Q: The target is the Colicin D immunity protein domain-containing protein from Mycobacteriales: MMADGRADVSRMLAVYEPLLRAFVSGELSADNFEAAYLAKFKQDRSQVPGPEFEVLDGLFADVDDYVADAVLRERAGGLDAEQLRDRARAAYTRLYESRPGPGRV

The starting nanobody, numbered sequentially along the chain, is: DVQLQASGGGSVQAGGSLRLSCVASQNVFSLFRMGWYRQVPGSQRERVALIQDDRIFYAGSVEGRFTISRDNAKNSIYLQMNNLKPEDSAVYYCRAYFDHFYWGQGTQVTVSS

The two are predicted to dock like this:
Amino acid sequence: MMADGRADVSRMLAVYEPLLRAFVSGELSADNFEAAYLAKFKQDRSQVPGPEFEVLDGLFADVDDYVADAVLRERAGGLDAEQLRDRARAAYTRLYESRPGPGRV
Amino acid sequence: DVQLQASGGGSVQAGGSLRLSCVASQNVFSLFRMGWYRQVPGSQRERVALIQDDRIFYAGSVEGRFTISRDNAKNSIYLQMNNLKPEDSAVYYCRAYFDHFYWGQGTQVTVSS
């Protein structure tokens, strides 16, 4: 008796796609991505349980682990900007079935 | 800083019940999310139950058997675990997000067949 769960998942995923794409592409800095992702995740009312949510939730935890300051990161651990981008790229690939680009590069 | 104190673990036979408690140093309504995780030695911690705002999520392996709840007067969240199975044996942790993630200390749950 579940409602159209595929549509609900599609709506949830659409909320995040532009933000992840902009970060993965290099358009956003890690600091700007951190601020935007935390805000979006906390305010998102479209979240539904399932494997897709688990990917978004894992990325939320990765964003929480991001430490911009290299000295603090060396002492306390955490992700640097490129590690965070790698995590976001993995999430993007998994959620949006990353389409290979047209082959420009 | 958020301080979390988990308790209520113990030994029980399969089919039994336990209730875990987690007391937070802050009003739990001020926290964005709280949840329960469990870990078997040698494995990663897995999320068992989550309250995020007014929404509740469960791992599929415990849905229908476990219930997460909160009590504002006692500044606590609970995990009611019914129909326990040997595979539920683990160290259980509570976790909260306020300005970042905080963990409580673990409480051992042991379910014998």
């Amino acid at each position: 008796m579940m409602a159209d769960g595929r549509a609900d998942v599609s709506r949830m995923l659409a909320v995040y796609e532009p933000l992840l794409r902009a970060f993965v592409s290099g358009e956003l800095s890690a600091d700007n991505f951190e601020a935007a992702y935390l805000a979006k995740f906390k305010q998102d009312r479209s979240q539904v349980p399932g494997p897709e949510f688990e990917v978004l939730d894992g990325l939320f935890a990765d964003v929480d682990d991001y430490v911009a300051d290299a000295v603090l990161r060396e002492r306390a651990g955490g992700l640097d900007a490129e590690q965070l981008r790698d995590r976001a790229r993995a999430a993007y690939t998994r959620l949006y079935e990353s389409r290979p680009g047209p082959g420009r590069v | 800083d958020v301080q979390l104190q988990a308790s209520g673990g113990g030994s029980v036979q399969a089919g039994g019940s336990l209730r875990l408690s987690c007391v937070a140093s802050q009003n739990v309504f001020s926290l964005f999310r709280m949840g329960w995780y469990r870990q078997v030695p040698g494995s990663q911690r897995e999320r068992v139950a989550l309250i995020q705002d007014d929404r509740i999520f469960y791992a599929g392996s415990v849905e229908g058997r476990f219930t997460i709840s909160r009590d504002n007067a006692k500044n606590s969240i609970y995990l009611q675990m019914n129909n326990l199975k040997p595979e539920d044996s683990a160290v259980y942790y509570c976790r909260a997000y306020f300005d970042h993630f905080y963990w409580g200390q673990g409480t051992q749950v042991t379910v014998s067949s």

Every structure, gain, loss and tie discussed here is a computed estimate, not a measurement.

What is the predicted binding consequence of F32Y/Y97W?

A: Decline. In the starting design, F32 in CDR1 rests against the target's F41, K42 and F60, and Y97 in CDR3 against K42 and F60. The variant has no reliable placement. Both swaps add bulk and may crowd this shared patch, but neither can be blamed individually.

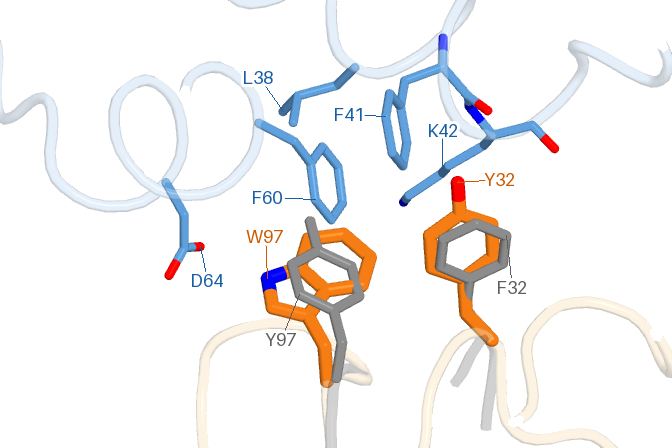
F32Y/Y97W is laid onto the earlier pose near target F41, K42 and F60, with old side chains gray, new ones orange and target residues blue. Only one of the repeated predictions is pictured each time, with dashes for its possible hydrogen bonds; some don't hold up in repeat predictions, and the text doesn't count them.

Q: Classify predicted binding with Q52L as increased, decreased or unchanged.

A: Decreased. Q52 in CDR2 hydrogen-bonds to the target's Q47, which leucine's side chain cannot do. That loss may matter in this design, though the variant's pose is too uncertain to tell.

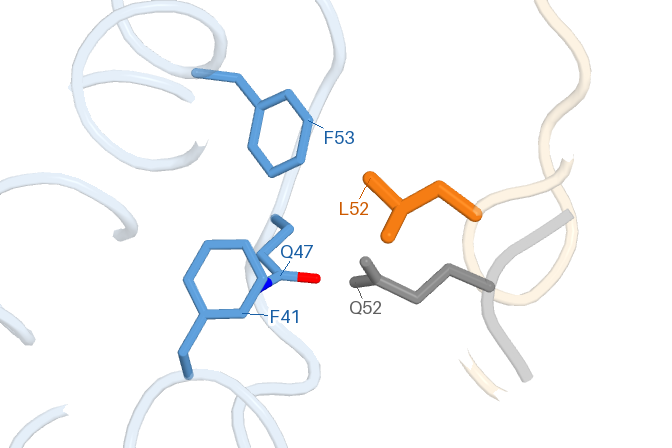
Q52L is shown with target F41, Q47 and F53.

Q: Summarise the expected consequence of R55I.

A: Reduced binding. R55 in CDR2 hydrogen-bonds to the backbone of the target's D44, while lying near the like-charged target R45. Isoleucine removes that possible repulsion but has no polar side chain to offer, and no clear binding arrangement emerges.

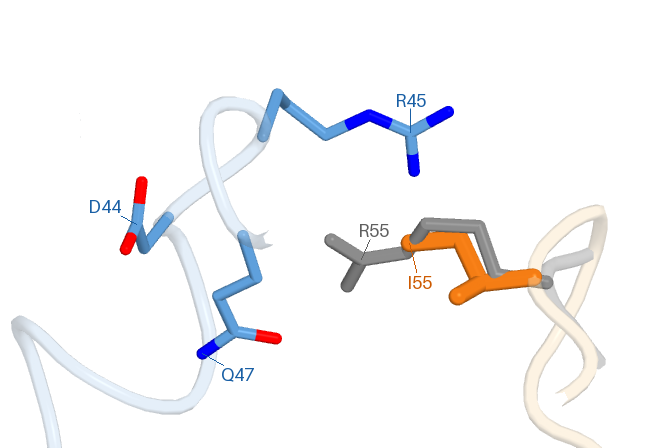
R55I is laid onto the earlier pose beside target D44, R45 and Q47.

Q: What happens to predicted binding if we go with R55L?

A: It gets weaker, again without a dependable pose. Leucine branches differently from isoleucine yet also loses, which suggests the trouble is giving up arginine's reach and hydrogen bonding.

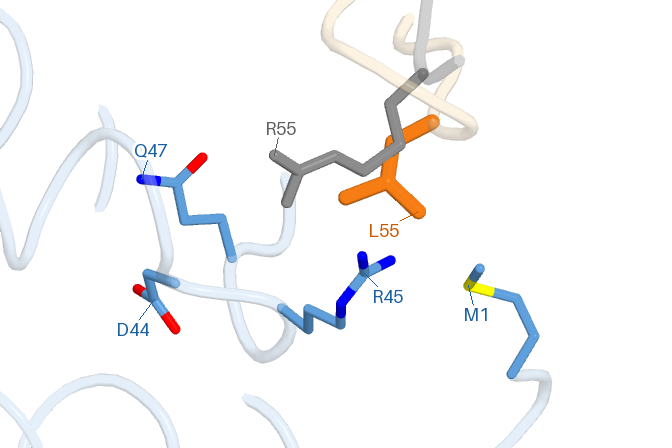
R55L is shown with target M1, D44, R45 and Q47.

Q: Does F57V confer improved recognition of the target?

A: No, predicted recognition worsens. The binder's F57, in CDR2, lies against the target's V48, P49 and F53. Valine is hydrophobic too, but probably cannot cover so broad a surface, and the variant's position is unresolved.

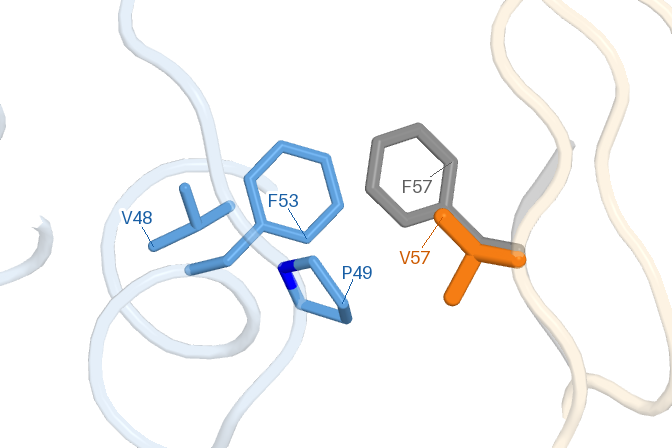
F57V is laid onto the earlier pose by target V48, P49 and F53.

Q: Suppose we introduce D99Y. What happens to binding?

A: It is predicted to decrease. D99 in CDR3 only grazes the target's D64, and the tyrosine variant cannot be placed with confidence. So faint a contact does not explain the loss.

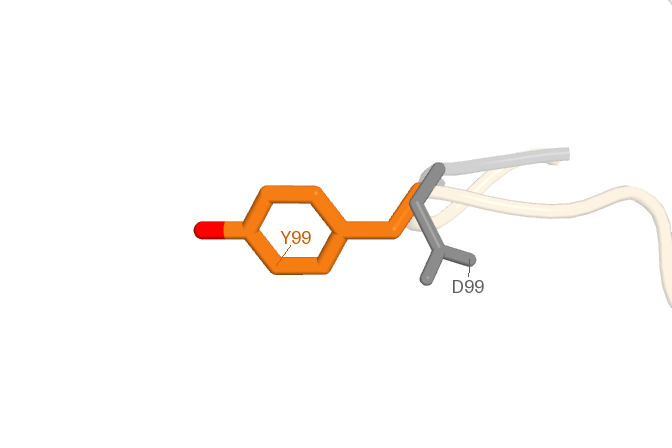
D99Y is laid onto the earlier pose, with no target residue close enough to draw.

Q: Describe the modelled effect of R55G.

A: Decline. Glycine removes the side chain and makes the loop more flexible, and the pose is uncertain. As with isoleucine and leucine, arginine's bond to the backbone of target D44 seems worth more than relief from the nearby positive charge.

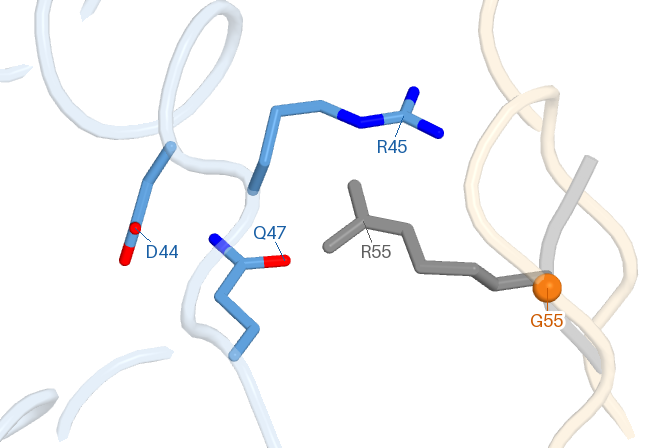
R55G is laid onto the earlier pose near target D44, R45 and Q47.

Q: Is predicted binding increased, decreased or unchanged by V28I/Q52L?

A: About unchanged, so the starting design remains the running best. Position 28 in CDR1 has no lasting target contact with either side chain. L52 trades the hydrogen bond to target Q47 for packing against target F41 and F53. The contacts don't reveal why the pair fares better than Q52L alone.

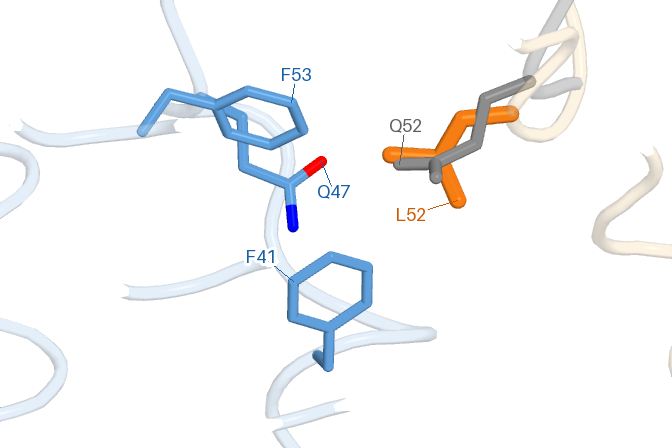
The Q52L swap is shown among target F41, Q47 and F53.

Q: Sum up the prediction for H100F.

A: Reduced binding. H100 in CDR3 just brushes the target's D64, and the variant yields no trustworthy pose. Histidine can hydrogen-bond to a carboxylate whereas phenylalanine cannot, so this spot may prefer a polar ring.

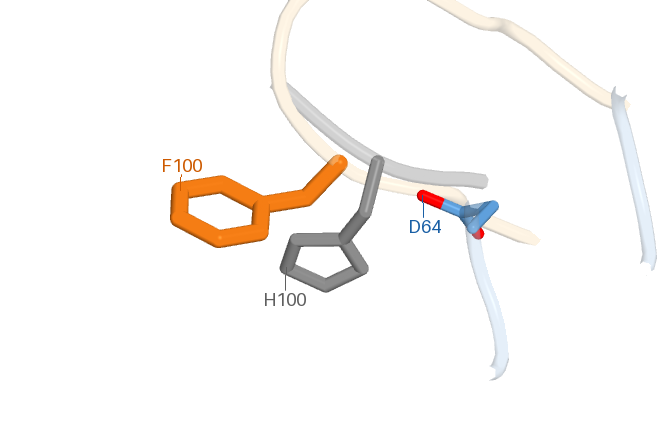
H100F is laid onto the earlier pose next to target D64.

Q: What if we go with F32V/Y97F?

A: Predicted binding weakens, and the placement is unreliable. Valine removes the ring that meets target F41, K42 and F60, while phenylalanine at 97 drops only a hydroxyl. The first is the bigger chemical change, but this step cannot separate them.

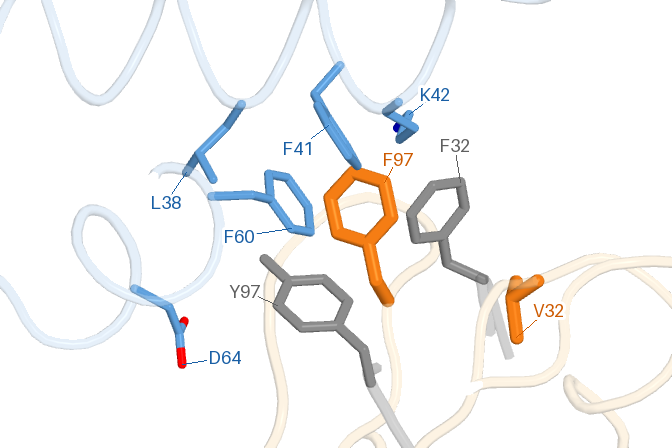
F32V/Y97F is shown with target L38, F41, K42, F60 and D64.

Q: Does F57W/Y97F improve recognition?

A: No, it is computed to worsen, with no settled pose. Tryptophan may fit poorly where the binder's F57 meets target V48, P49 and F53, though Y97F could also contribute.

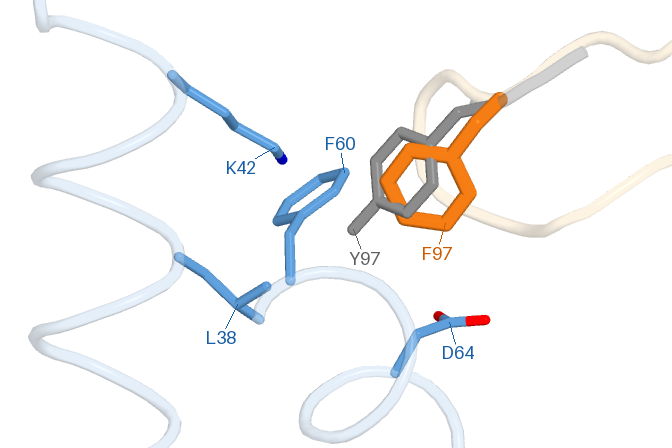
The Y97F swap is laid onto the earlier pose near target K42, F60 and D64.

Q: Say we introduce R33H/Y97F. What happens to binding?

A: It is predicted to increase greatly, and this becomes the running best. In CDR1, R33 forms a salt bridge with target D57 and leans on F60; H33 keeps both partners, now reaching D57 through a hydrogen bond. F97 packs against target F60 and D64, where tyrosine meets K42 and F60. A ring at 33 and a less polar one at 97 may sit better around F60, but the credit belongs to the pair.

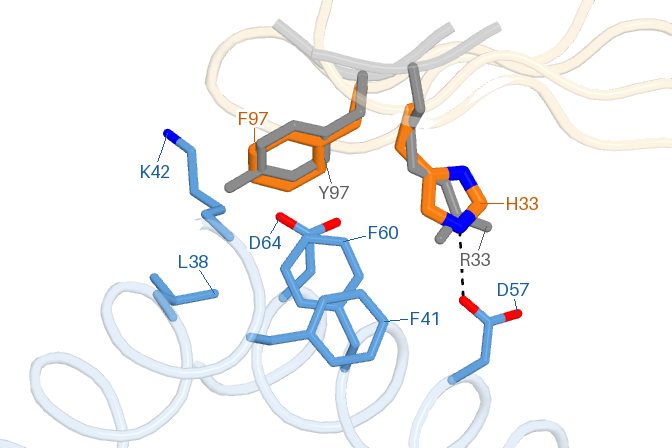
R33H/Y97F is shown with target F41, K42, D57, F60 and D64.

Q: Building on that, give a verdict on the predicted effect of F57N/F101R.

A: Decline, and a steep one. The binder's F57 covers target V48, P49 and F53. Its F101, in CDR3, lies on target F60, A61 and D64, with a backbone hydrogen bond to D64. Making both polar probably strips away hydrophobic packing at two sites, and no credible pose remains.

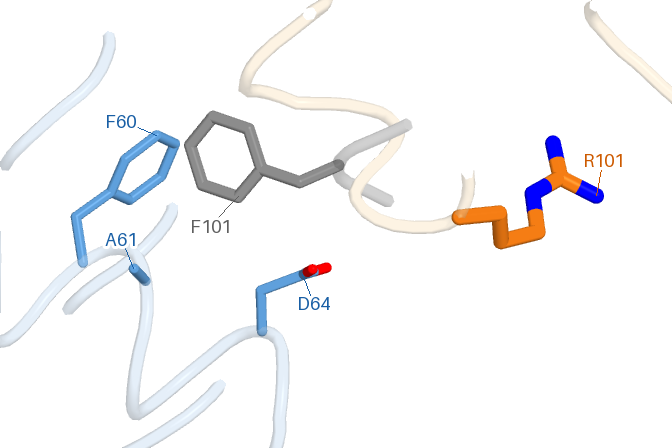
The F101R swap is laid onto the earlier pose by target F60, A61 and D64.

Q: Classify the predicted effect of F29E on binding.

A: Increased, so it joins R33H/Y97F in the running best. Neither phenylalanine nor glutamate at this CDR1 position touches the target consistently, so the contacts leave the gain unexplained.

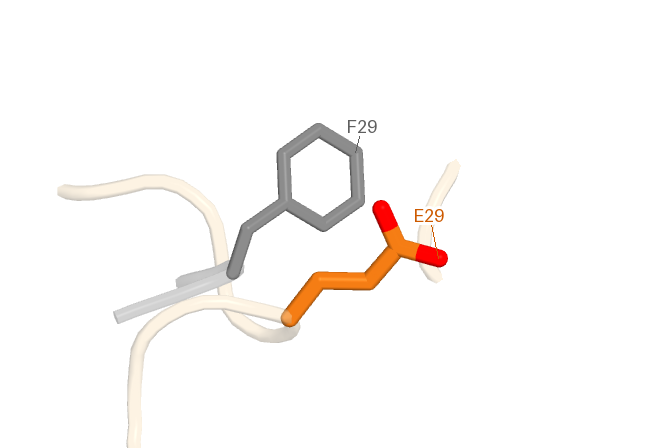
F29E is shown, with no target residue near enough to draw.

Q: Summarise what F32I is expected to do.

A: Greatly reduced binding. F32 packs against target F41, K42 and F60, whereas isoleucine only skims K42. The binder's F97 picks up contact with K42, evidently without making up the loss. This single swap suggests that position 32 needs a flat ring, consistent with the earlier valine result.

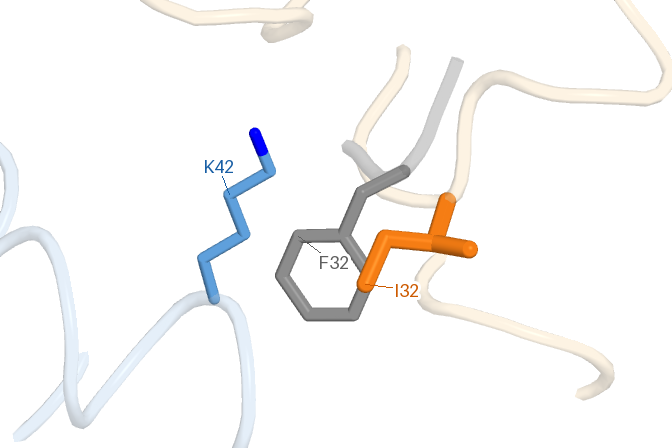
F32I is shown near target K42, with the old binder laid onto the new pose.

Q: What happens if we go with Q52L on the current running best?

A: Predicted binding improves, and the swap is carried forward. Here Q52 touches target F41 and hydrogen-bonds to Q47; leucine instead packs against Q47 and F53. The same swap loses on the starting design and ties alongside V28I, so its value appears to depend on the rest of the binder. Hydrophobic packing may pay off only once the surrounding interface fits well.

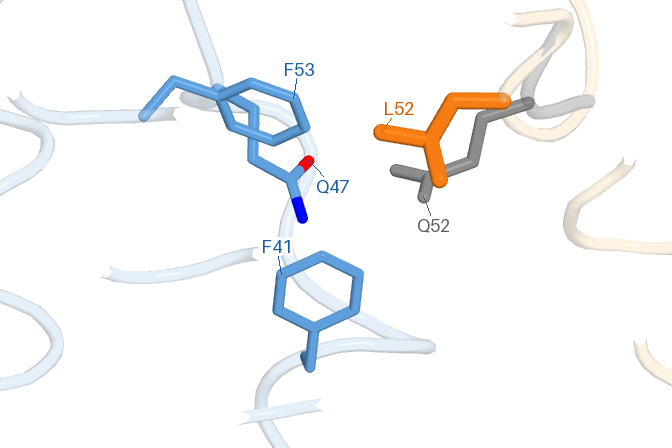
Q52L is shown beside target F41, Q47 and F53.

Q: Does F97L/H100N give better recognition?

A: No, predicted recognition is far worse. L97 keeps target F60 but loses D64. H100, which in the running best both packs against and hydrogen-bonds to D64, becomes an asparagine that scarcely reaches it. The binder's framework R47 gains packing against target F53 and D57, yet the weaker hold on D64 probably outweighs that. Either swap, or both, could be responsible.

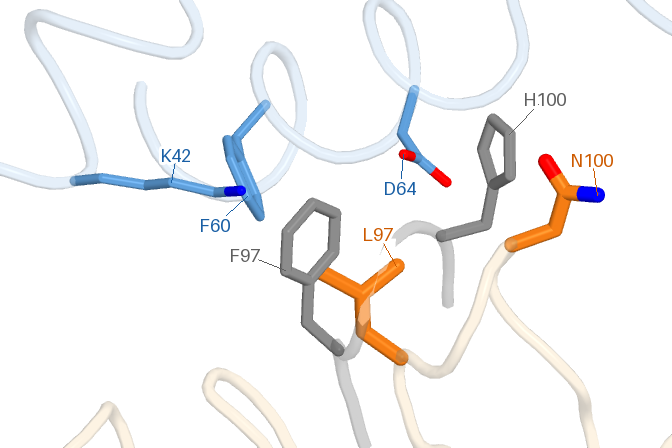
F97L/H100N is shown with target K42, F60 and D64.

Q: Suppose we introduce H33Y. What happens to binding?

A: It is predicted to stay about level, so H33 is kept. Tyrosine preserves the hydrogen bond to target D57 and the contact with F60, and adds packing against F41 and D57. The extra contact brings no clear benefit, suggesting that either polar ring can serve here.

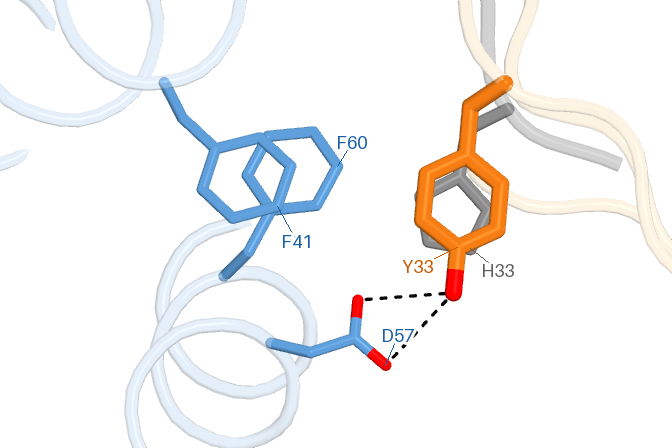
H33Y is shown with target F41, D57 and F60.

Q: Which design is best overall?

A: The one carrying F29E/R33H/Q52L/Y97F, which has a confidently modelled interface and is predicted to bind far better than the start: DVQLQASGGGSVQAGGSLRLSCVASQNVESLFHMGWYRQVPGSQRERVALILDDRIFYAGSVEGRFTISRDNAKNSIYLQMNNLKPEDSAVYYCRAFFDHFYWGQGTQVTVSS

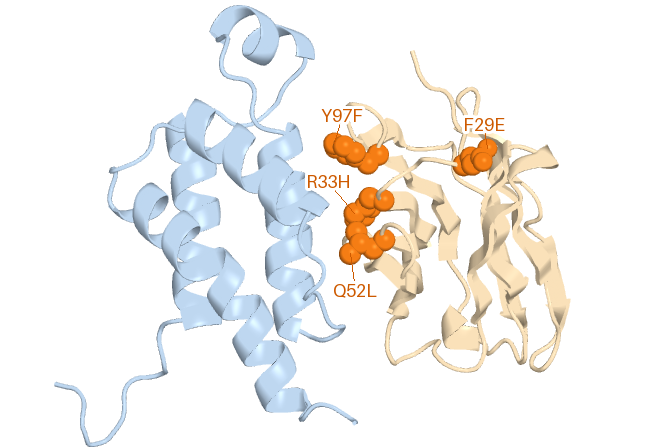
The whole final complex is shown with the target pale blue, the binder pale orange and the side chains that differ from the start as orange spheres.

Q: What does this target want from a binder?

A: The predictions favor rings around the target's helical F60: phenylalanine at binder positions 32, 97 and 101, plus histidine or tyrosine at 33 to hydrogen-bond to target D57. Beside them, the binder's H100 and the backbone of F101 hold target D64.

At the target's F53 and neighboring loop, they favor hydrophobic packing from the binder's L50 and F57, and from L52 once the other retained swaps are present. Polar contacts complete the site. The binder's R55 hydrogen-bonds to target Q47 and the D44 backbone. Its R47 forms salt bridges with target E54 and D57, and its D53 with target R45, though no swap tests these bridges. Glutamate at binder position 29 is favored without any steady contact.

The predictions argue against shrinking the rings at binder positions 32 and 57, replacing R55 with a nonpolar residue, or loosening the hold on target D64. D99Y and both tryptophan-containing pairs also fare worse, so added bulk alone is no recipe for a better design.